Antibody Fv design against a Shewanella cupin domain-containing protein

Target sequence, possibly a single domain of the protein: MFRWFGYLPEGQWYDQTQHEWVMLLKGEVTLEFEQGDSVTLTPGDYLTIVPHQKHRVASTSKSSETLWLAVFYD

Starting Fv, VH and VL: VH: QVQLRESGPGLVKPSQTLSLTCTVSGDSVSSRDHSWNWIRQRPGRGLEWIGYINHRGTTKYNPSLRSRIAISLETAKNQLSLRLSSVSAADTAIYYCARQLVVPGGGLPQRLLDFWGQGTLVTVSS VL: DIQMTQSPSSLSASVGDRVTITCRASHNIDYYLNWYQQKPGKAPKLLIYAASRLQSGVPSRFSGSGSRTDFTLTISSLQPEDFAAYYCQQTYNYPPTFGQGTRLEIK

The two are predicted to dock like this:
């Protein structure tokens, strides 16, 4: 499943019931988690977001388009 | 080069509030990329995490100390602070501030403390 | 809280020896384990994160292995500057907790 990620205002979060595996293909993205952690991905980086781990896209590259692959699974 | 330096009184009386400051250079306490931790090391004992604060002011505290802890940022001075209330001799320790970085770990995100201050000894004694 | 237990509490070894320090978690912590080195009078220094990943600037004689509950820090050829205390830290759950430390003494 392909999910479109948009910016959310600070204090608002995505919350999903599935696992989400995310790999950055182009650009740069900074993800922020409700507990205060922030992680930046560059092309080739990947991570998994577990169910109900609240997160948002905090920033993306200003100078190039950002492309990522998201896989949702149970 | 990132450097962290703890400062504050070396001696505190029982029942008072311990108050420490960590001054950061070579990085910003407002950086979204990092959070700022306090850790202590009591004599003859290991390391104990106290809590952290991030650029948004979001804090997380060790439950064992939570009722007595306050961590805050002073962004204009590029500092973070620790207040620990109602101290006793058990709070005598070397106190460290440390920077937390979260990296992609090939799966779930990995938290690590990549830069530490030199530490400051606080003695609680009458 | 997740309890971290290190073994041994202290050991003595000679320059050139292979040294192994273990860390056991009371709960499954997957790979969320860091190793720190603390020399006398100094702050801890990060050696290894995510159980096996070497921090930048750390000599390659240091390595980490293990998963779930059992973890190992290995120094393949001990050097005089490796005299220190070593601490594991779990970062799986809050509060993050440290092992009680292993003191490595050079004969």
């Amino acid at each position: 499943m392909f999910r479109w990620f948009g910016y959310l205002p600070e204090g608002q979060w995505y919350d999903q019931t599935q696992h989400e595996w995310v790999m950055l293909l182009k650009g740069e993205v900074t993800l922020e988690f409700e507990q205060g952690d922030s992680v930046t991905l560059t092309p080739g980086d990947y991570l998994t977001i577990v169910p109900h781990q609240k997160h948002r896209v905090a920033s993306t590259s200003k100078s190039s388009e950002t492309l990522w692959l998201a896989v949702f699974y149970d | 080069q990132v450097q962290l330096r703890e400062s504050g009184p070396g001696l505190v009386k029982p029942s008072q509030t311990l108050s420490l400051t960590c001054t950061v250079s070579g990085d910003s306490v407002s950086s979204r990329d990092h959070s700022w931790n306090w850790i202590r090391q009591r004599p003859g004992r290991g390391l104990e995490w106290i809590g952290y604060i991030n650029h948004r002011g979001t804090t997380k505290y060790n439950p064992s100390l939570r009722s007595r802890i306050a961590i805050s940022l002073e962004t204009a001075k590029n500092q973070l602070s620790l207040r620990l209330s109602s101290v006793s001799a058990a709070d005598t320790a070397i106190y460290y501030c440390a920077r937390q970085l979260v990296v992609p770990g090939g799966g779930l995100p990995q938290r690590l403390l990549d830069f530490w201050g030199q530490g400051t000894l606080v003695t609680v004694s009458s | 809280d997740i309890q971290m237990t290190q073994s041994p509490s202290s050991l003595s070894a000679s320059v050139g020896d292979r040294v192994t320090i273990t860390c056991r978690a009371s709960h499954n912590i997957d790979y969320y384990l860091n190793w720190y080195q603390q020399k006398p009078g100094k702050a801890p220094k990060l050696l290894i994160y995510a159980a096996s990943r070497l921090q930048s600037g750390v000599p390659s004689r240091f390595s980490g292995s293990g998963s779930r509950t059992d973890f190992t820090l290995t120094i393949s050829s001990l050097q005089p500057e490796d005299f220190a205390a070593y601490y594991c830290q779990q970062t799986y759950n809050y509060p993050p907790t440290f092992g009680q430390g292993t003191r490595l003494e050079i004969k």

The site lay mainly on the target's strands, around Glu32 to Leu41 and Asp45 to Thr48, with nearby loop residues such as Glu10. All structures and binding changes described here were computed by a model, and none was observed experimentally. Residues are numbered sequentially along each chain, not by an antibody scheme. Each mutant was made from, and compared with, the best design so far, called the baseline.

VH Thr58Val + VH Val102Ile altered CDR-H2 and CDR-H3. The starting Fv could not be placed reliably on the target, so neither old residue had known contacts. The mutant was predicted to bind worse. It could not be placed either, leaving the result unexplained.

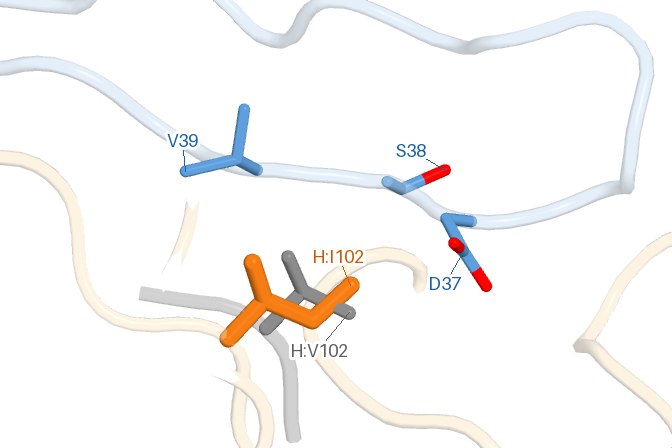
VH Val102Ile with target Asp37, Ser38 and Val39; in the close-ups the old side chain is gray, the new one orange and the target's residues blue. These views use one predicted model apiece and draw its polar contacts as dashes; a bond that most other predictions lack is treated as absent in the text.

VH Val103His + VH Leu108Phe put rings at two aliphatic CDR-H3 positions whose partners were unknown. Predicted affinity was lower. The binding mode stayed uncertain and offered no reason.

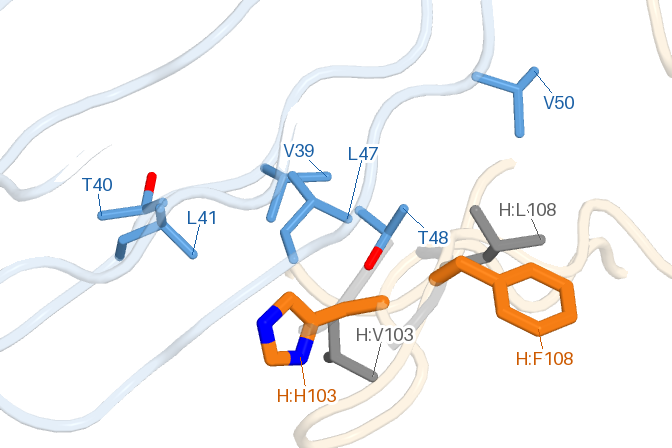
VH Val103His + VH Leu108Phe with target Val39, Leu41, Leu47 and Val50.

VH Pro104Val + VH Gly106Ser replaced a rigid and a flexible residue in CDR-H3, again without assignable contacts. The predicted effect was negative. Both mutations could have changed the loop's shape, but there was no dependable structure to check this against.

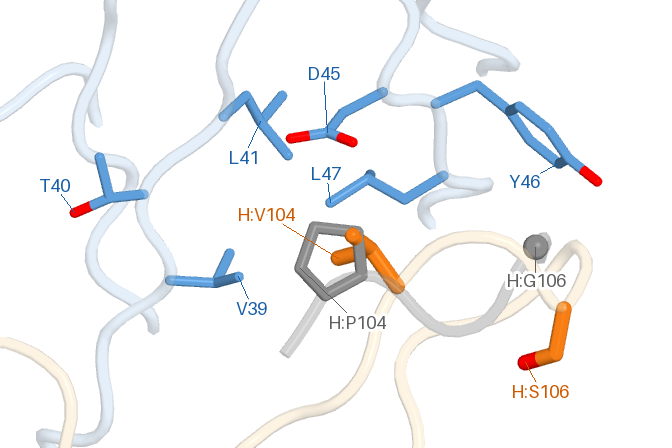
VH Pro104Val + VH Gly106Ser with target Val39, Leu41, Tyr46 and Leu47.

VH Gly107Val added a branched side chain to the glycine run of CDR-H3, whose place on the target was unresolved. It was predicted to destabilize the complex. No clear orientation emerged to show why.

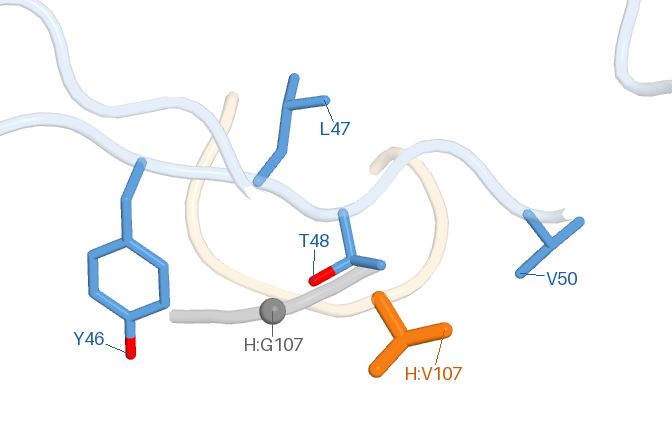
VH Gly107Val with target Tyr46, Leu47, Thr48 and Val50.

VH Leu108Gln + VL Tyr32Ala made a CDR-H3 residue polar and removed a ring from CDR-L1; neither had an established partner. This mutant was predicted to bind better and became the baseline. The Fv now had a defined position, with VH Gln108 against target Val50 and VL Ala32 making no lasting target contact. Losing the ring may have let CDR-H3 settle, or glutamine may have suited a partly exposed spot, but the two were not tested separately.

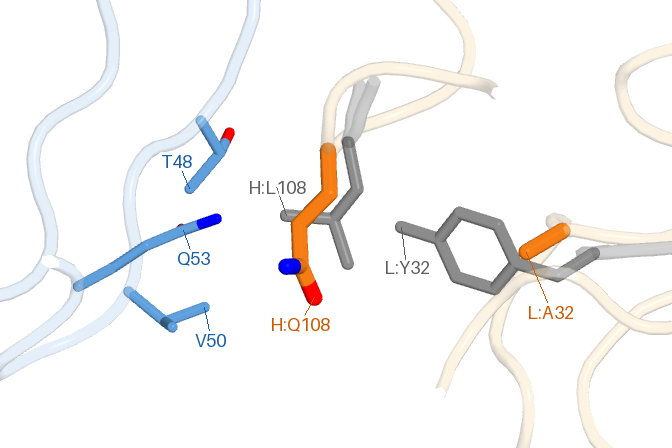
VH Leu108Gln + VL Tyr32Ala with target Thr48, Val50 and Gln53.

VH Arg56Leu + VH Gly105Asp came next. In CDR-H2, VH Arg56 lay against target Glu10 and formed a salt bridge with Glu32, although the target's own Arg56 was close by. VH Gly105 shared a backbone hydrogen bond with target Tyr46. Predicted affinity fell, and the Fv could no longer be placed. Removing a positive charge and adding a negative one probably suited this acidic surface poorly.

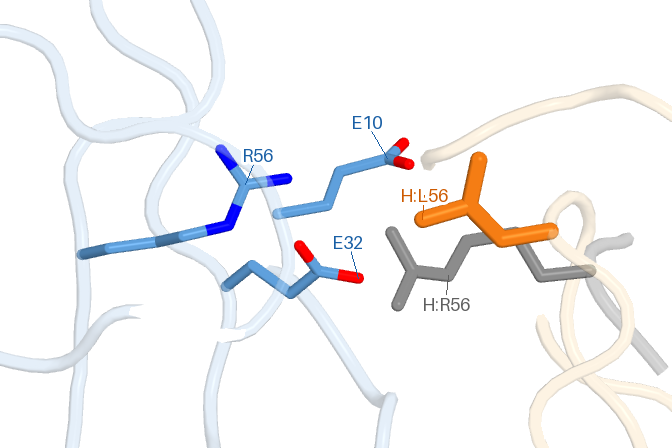
VH Arg56Leu with target Glu10, Glu32 and Arg56.

VH Arg111Leu + VL Pro96Leu changed a CDR-H3 arginine that rested on target Asp37 in a salt bridge, and a CDR-L3 proline with no persistent target contact. The mutant was predicted to bind much worse. Its orientation became uncertain, plausibly because leucine cannot pair with a carboxylate, though the proline mutation could have contributed.

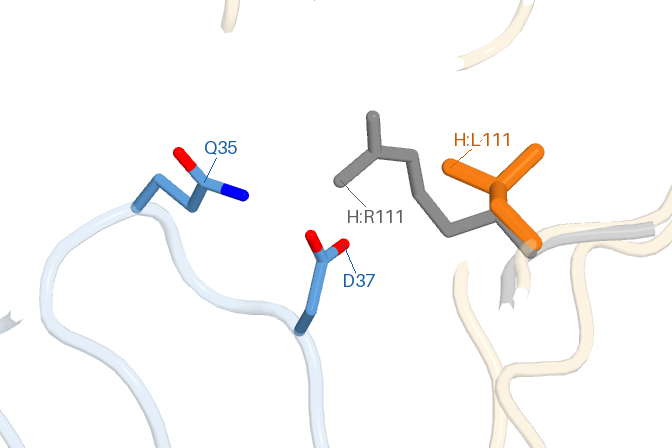
VH Arg111Leu with target Gln35 and Asp37.

VH Gly105Ser + VH Gly107Phe gave side chains to two glycines whose backbones hydrogen-bonded to those of target Tyr46 and Thr48, respectively. Predicted affinity was essentially unchanged, and the baseline was kept. VH Ser105 only grazed target Tyr46, while VH Phe107 retained the bond to Thr48. That bond uses main-chain atoms, which may be why it tolerated a large ring.

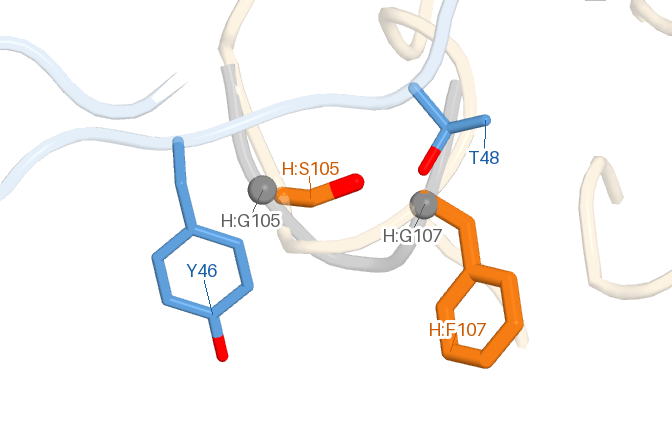
VH Gly105Ser + VH Gly107Phe with target Tyr46 and Thr48.

VH Arg56Tyr changed only the arginine that met target Glu10 and Glu32. The predicted effect was negative, and the binding mode was no longer defined. Tyrosine offers bulk and a hydrogen bond but no charge, so the attraction to the glutamates probably outweighed any repulsion from target Arg56.

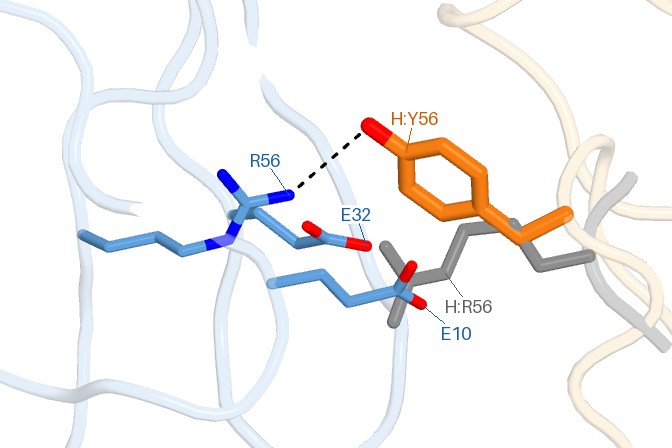
VH Arg56Tyr with target Glu10, Glu32 and Arg56.

VH Arg32Lys + VL Pro96Leu combined a CDR-H1 mutation, at an arginine that only brushed target Ser38, Ala58 and Ser59, with the earlier one at the noncontacting proline. The pair was predicted to stabilize the complex and was carried forward. VH Lys32 hydrogen-bonded to target Thr30 and made a backbone hydrogen bond with Ser38. VH Asp33 gained a bond to target Thr40, while VH Gly105 lost its bond to Tyr46. VL Leu96 still had no regular target contact. A closer CDR-H1 fit is a plausible reason, though an indirect effect of the leucine cannot be excluded. The result also suggested that VH Arg111Leu had caused the earlier large predicted loss.

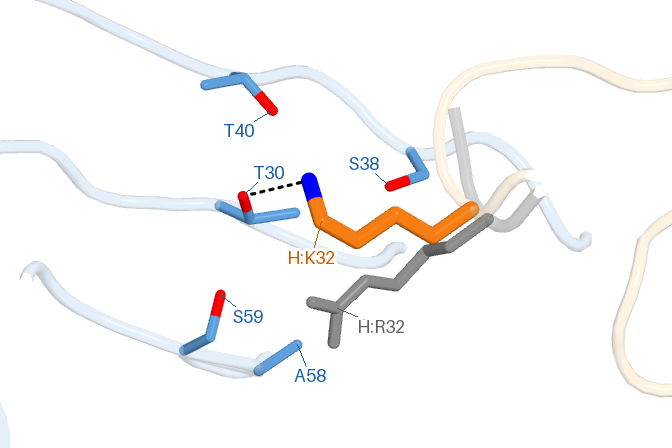
VH Arg32Lys with target Thr30, Ser38, Thr40, Ala58 and Ser59.

VH Gln108Glu + VH Arg111Tyr replaced the glutamine on target Val50 and the arginine paired with target Asp37. Predicted affinity was far lower. The Fv lost its defined position, perhaps because the mutations together removed a salt bridge and made CDR-H3 more negative near an acidic residue.

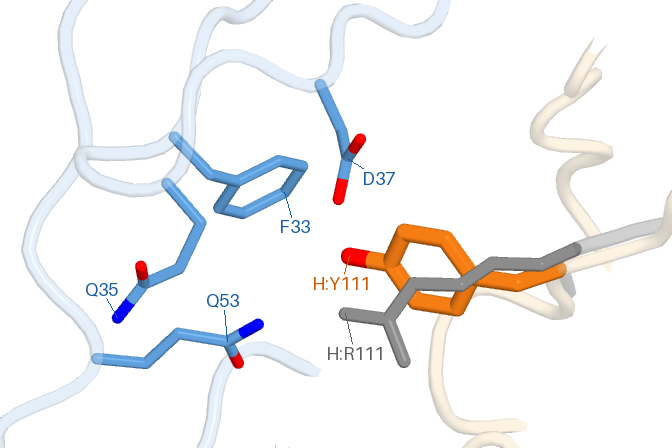
VH Arg111Tyr with target Phe33, Gln35, Asp37 and Gln53.

VH Thr58Pro + VL Tyr94Ser altered a threonine in light contact with target Gln35 and Gly36, and a CDR-L3 tyrosine that lay on Gln35 and hydrogen-bonded to Asp37. The predicted effect was strongly negative, and no reliable placement remained. Serine is probably too short to replace the tyrosine's contacts, and proline may have distorted CDR-H2; either could account for the result.

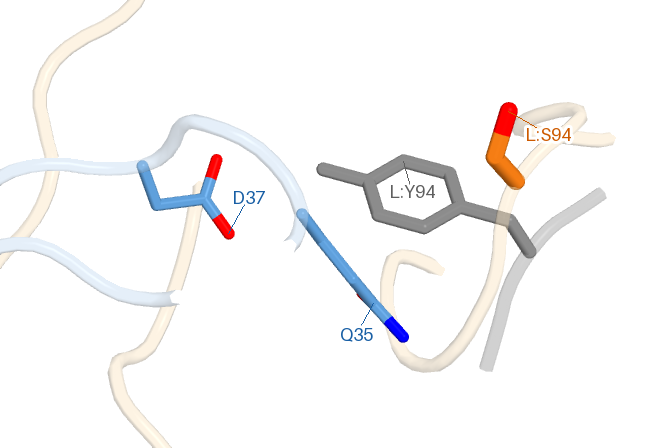
VL Tyr94Ser with target Gln35 and Asp37.

VH Arg111Lys kept the positive charge at the position paired with target Asp37. The mutant was predicted to bind worse. Lysine retained both the packing and the salt bridge, and VH Gly105 regained its backbone bond to target Tyr46, so the contacts alone did not explain the decline. Arginine's broad, flat guanidinium group may engage the carboxylate better.

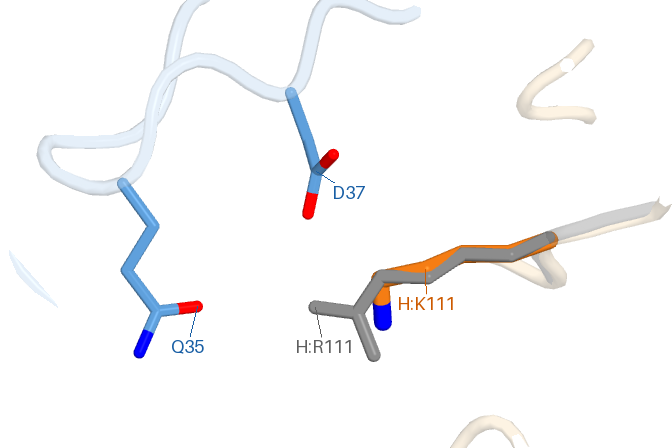
VH Arg111Lys with target Gln35 and Asp37.

VH Arg56Lys + VH Arg111Leu changed two arginines, the first now salt-bridged to both target Glu10 and Glu32, the second to Asp37. They were predicted to destabilize the complex greatly, and the binding mode became unclear. Every uncharged replacement of VH Arg111 had accompanied a large predicted loss, so the leucine may have been enough, and the lysine's own effect remained unknown.

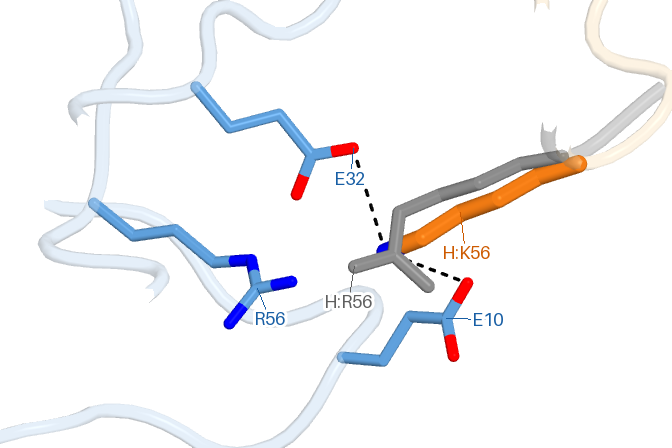
VH Arg56Lys with target Glu10, Glu32 and Arg56.

VH Val103Ile lengthened a CDR-H3 side chain that had marginal contact with target Val39. The predicted effect was neutral, and the mutation was not kept. Isoleucine hardly reached Val39 either, suggesting that the added carbon had little to fill. New packing elsewhere, of VH Tyr52 on target Gly36, VH Arg56 on Glu32 and VL Tyr94 on Asp37, brought no net predicted gain.

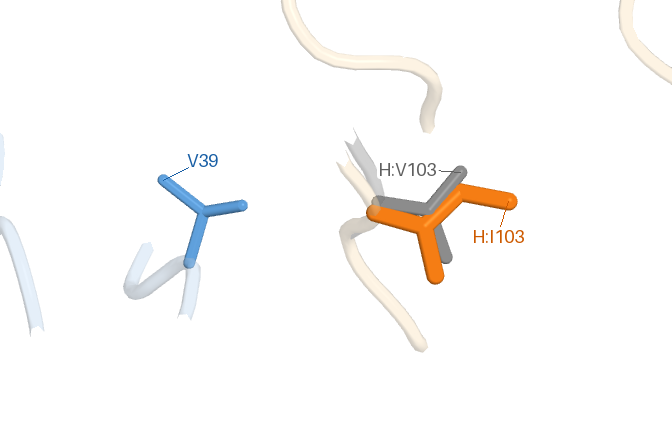
VH Val103Ile with target Val39.

VH Pro109Leu replaced a CDR-H3 proline that sat against target Phe33. The mutant was predicted to bind much better and became the baseline. Leucine kept that contact and also reached target Asp37, Val39 and Leu47, while VH Pro104 settled on Leu47 and VL Tyr94 on Asp37. The hydrogen bonds from VH Asp33 to target Thr40 and from VH Gln100 to Asp37 were lost, as was the contact of VH Gln108 with Val50. Filling a largely hydrophobic patch, perhaps helped by a freer backbone, apparently outweighed those losses.

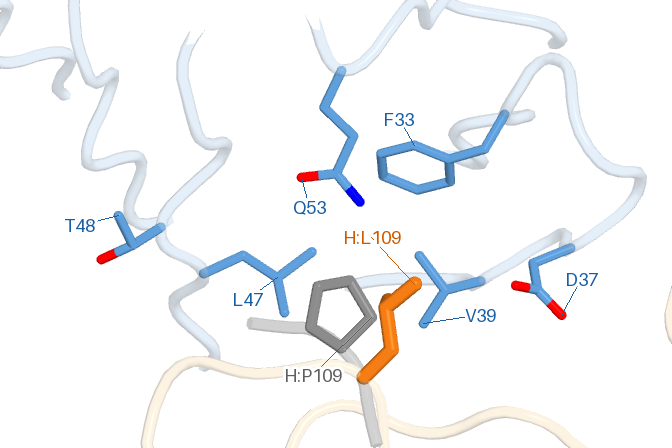
VH Pro109Leu with target Phe33, Asp37, Val39 and Leu47.

The best design overall carried VH Arg32Lys + VH Leu108Gln + VH Pro109Leu + VL Tyr32Ala + VL Pro96Leu. It was predicted to bind far better than the starting Fv, with a confidently modelled interface.

Final Fv: VH: QVQLRESGPGLVKPSQTLSLTCTVSGDSVSSKDHSWNWIRQRPGRGLEWIGYINHRGTTKYNPSLRSRIAISLETAKNQLSLRLSSVSAADTAIYYCARQLVVPGGGQLQRLLDFWGQGTLVTVSS VL: DIQMTQSPSSLSASVGDRVTITCRASHNIDYALNWYQQKPGKAPKLLIYAASRLQSGVPSRFSGSGSRTDFTLTISSLQPEDFAAYYCQQTYNYPLTFGQGTRLEIK

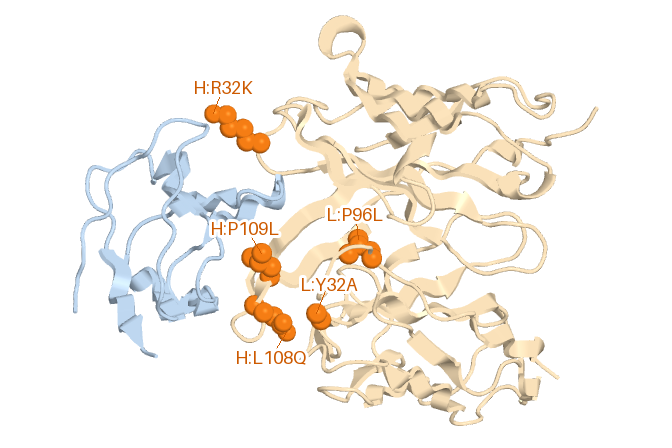
The whole final complex, with the target pale blue, the Fv pale orange and side chains that differ from the start as orange spheres.

The predictions favored a CDR-H3 that covered the target's hydrophobic strand residues: leucine at VH 109 against Phe33, Val39 and Leu47, supported by VH Val102 on Val39 and VH Pro104 on Val39, Leu41 and Leu47. Around this core they favored arginine at VH 111 for target Asp37, where even lysine fell short, and a positive side chain at VH 56 for target Glu10 and Glu32, with arginine the only one supported. VL Tyr94 added a ring on target Gln35 and a further hydrogen bond to Asp37.

Hydrogen bonds involving backbone completed the modelled interface: VH Lys32 with target Ser38, VH Tyr52 with Gln35, VH Asn54 with Gly36 and VH Gly107 with Thr48. Extra bulk at VH 103, or at VH 105 and 107 together, brought no predicted benefit. The changes to avoid, on these predictions, were neutralizing either arginine and, less certainly because they were tested only in pairs, adding acidic residues to CDR-H3, shortening VL Tyr94 or putting proline at VH 58.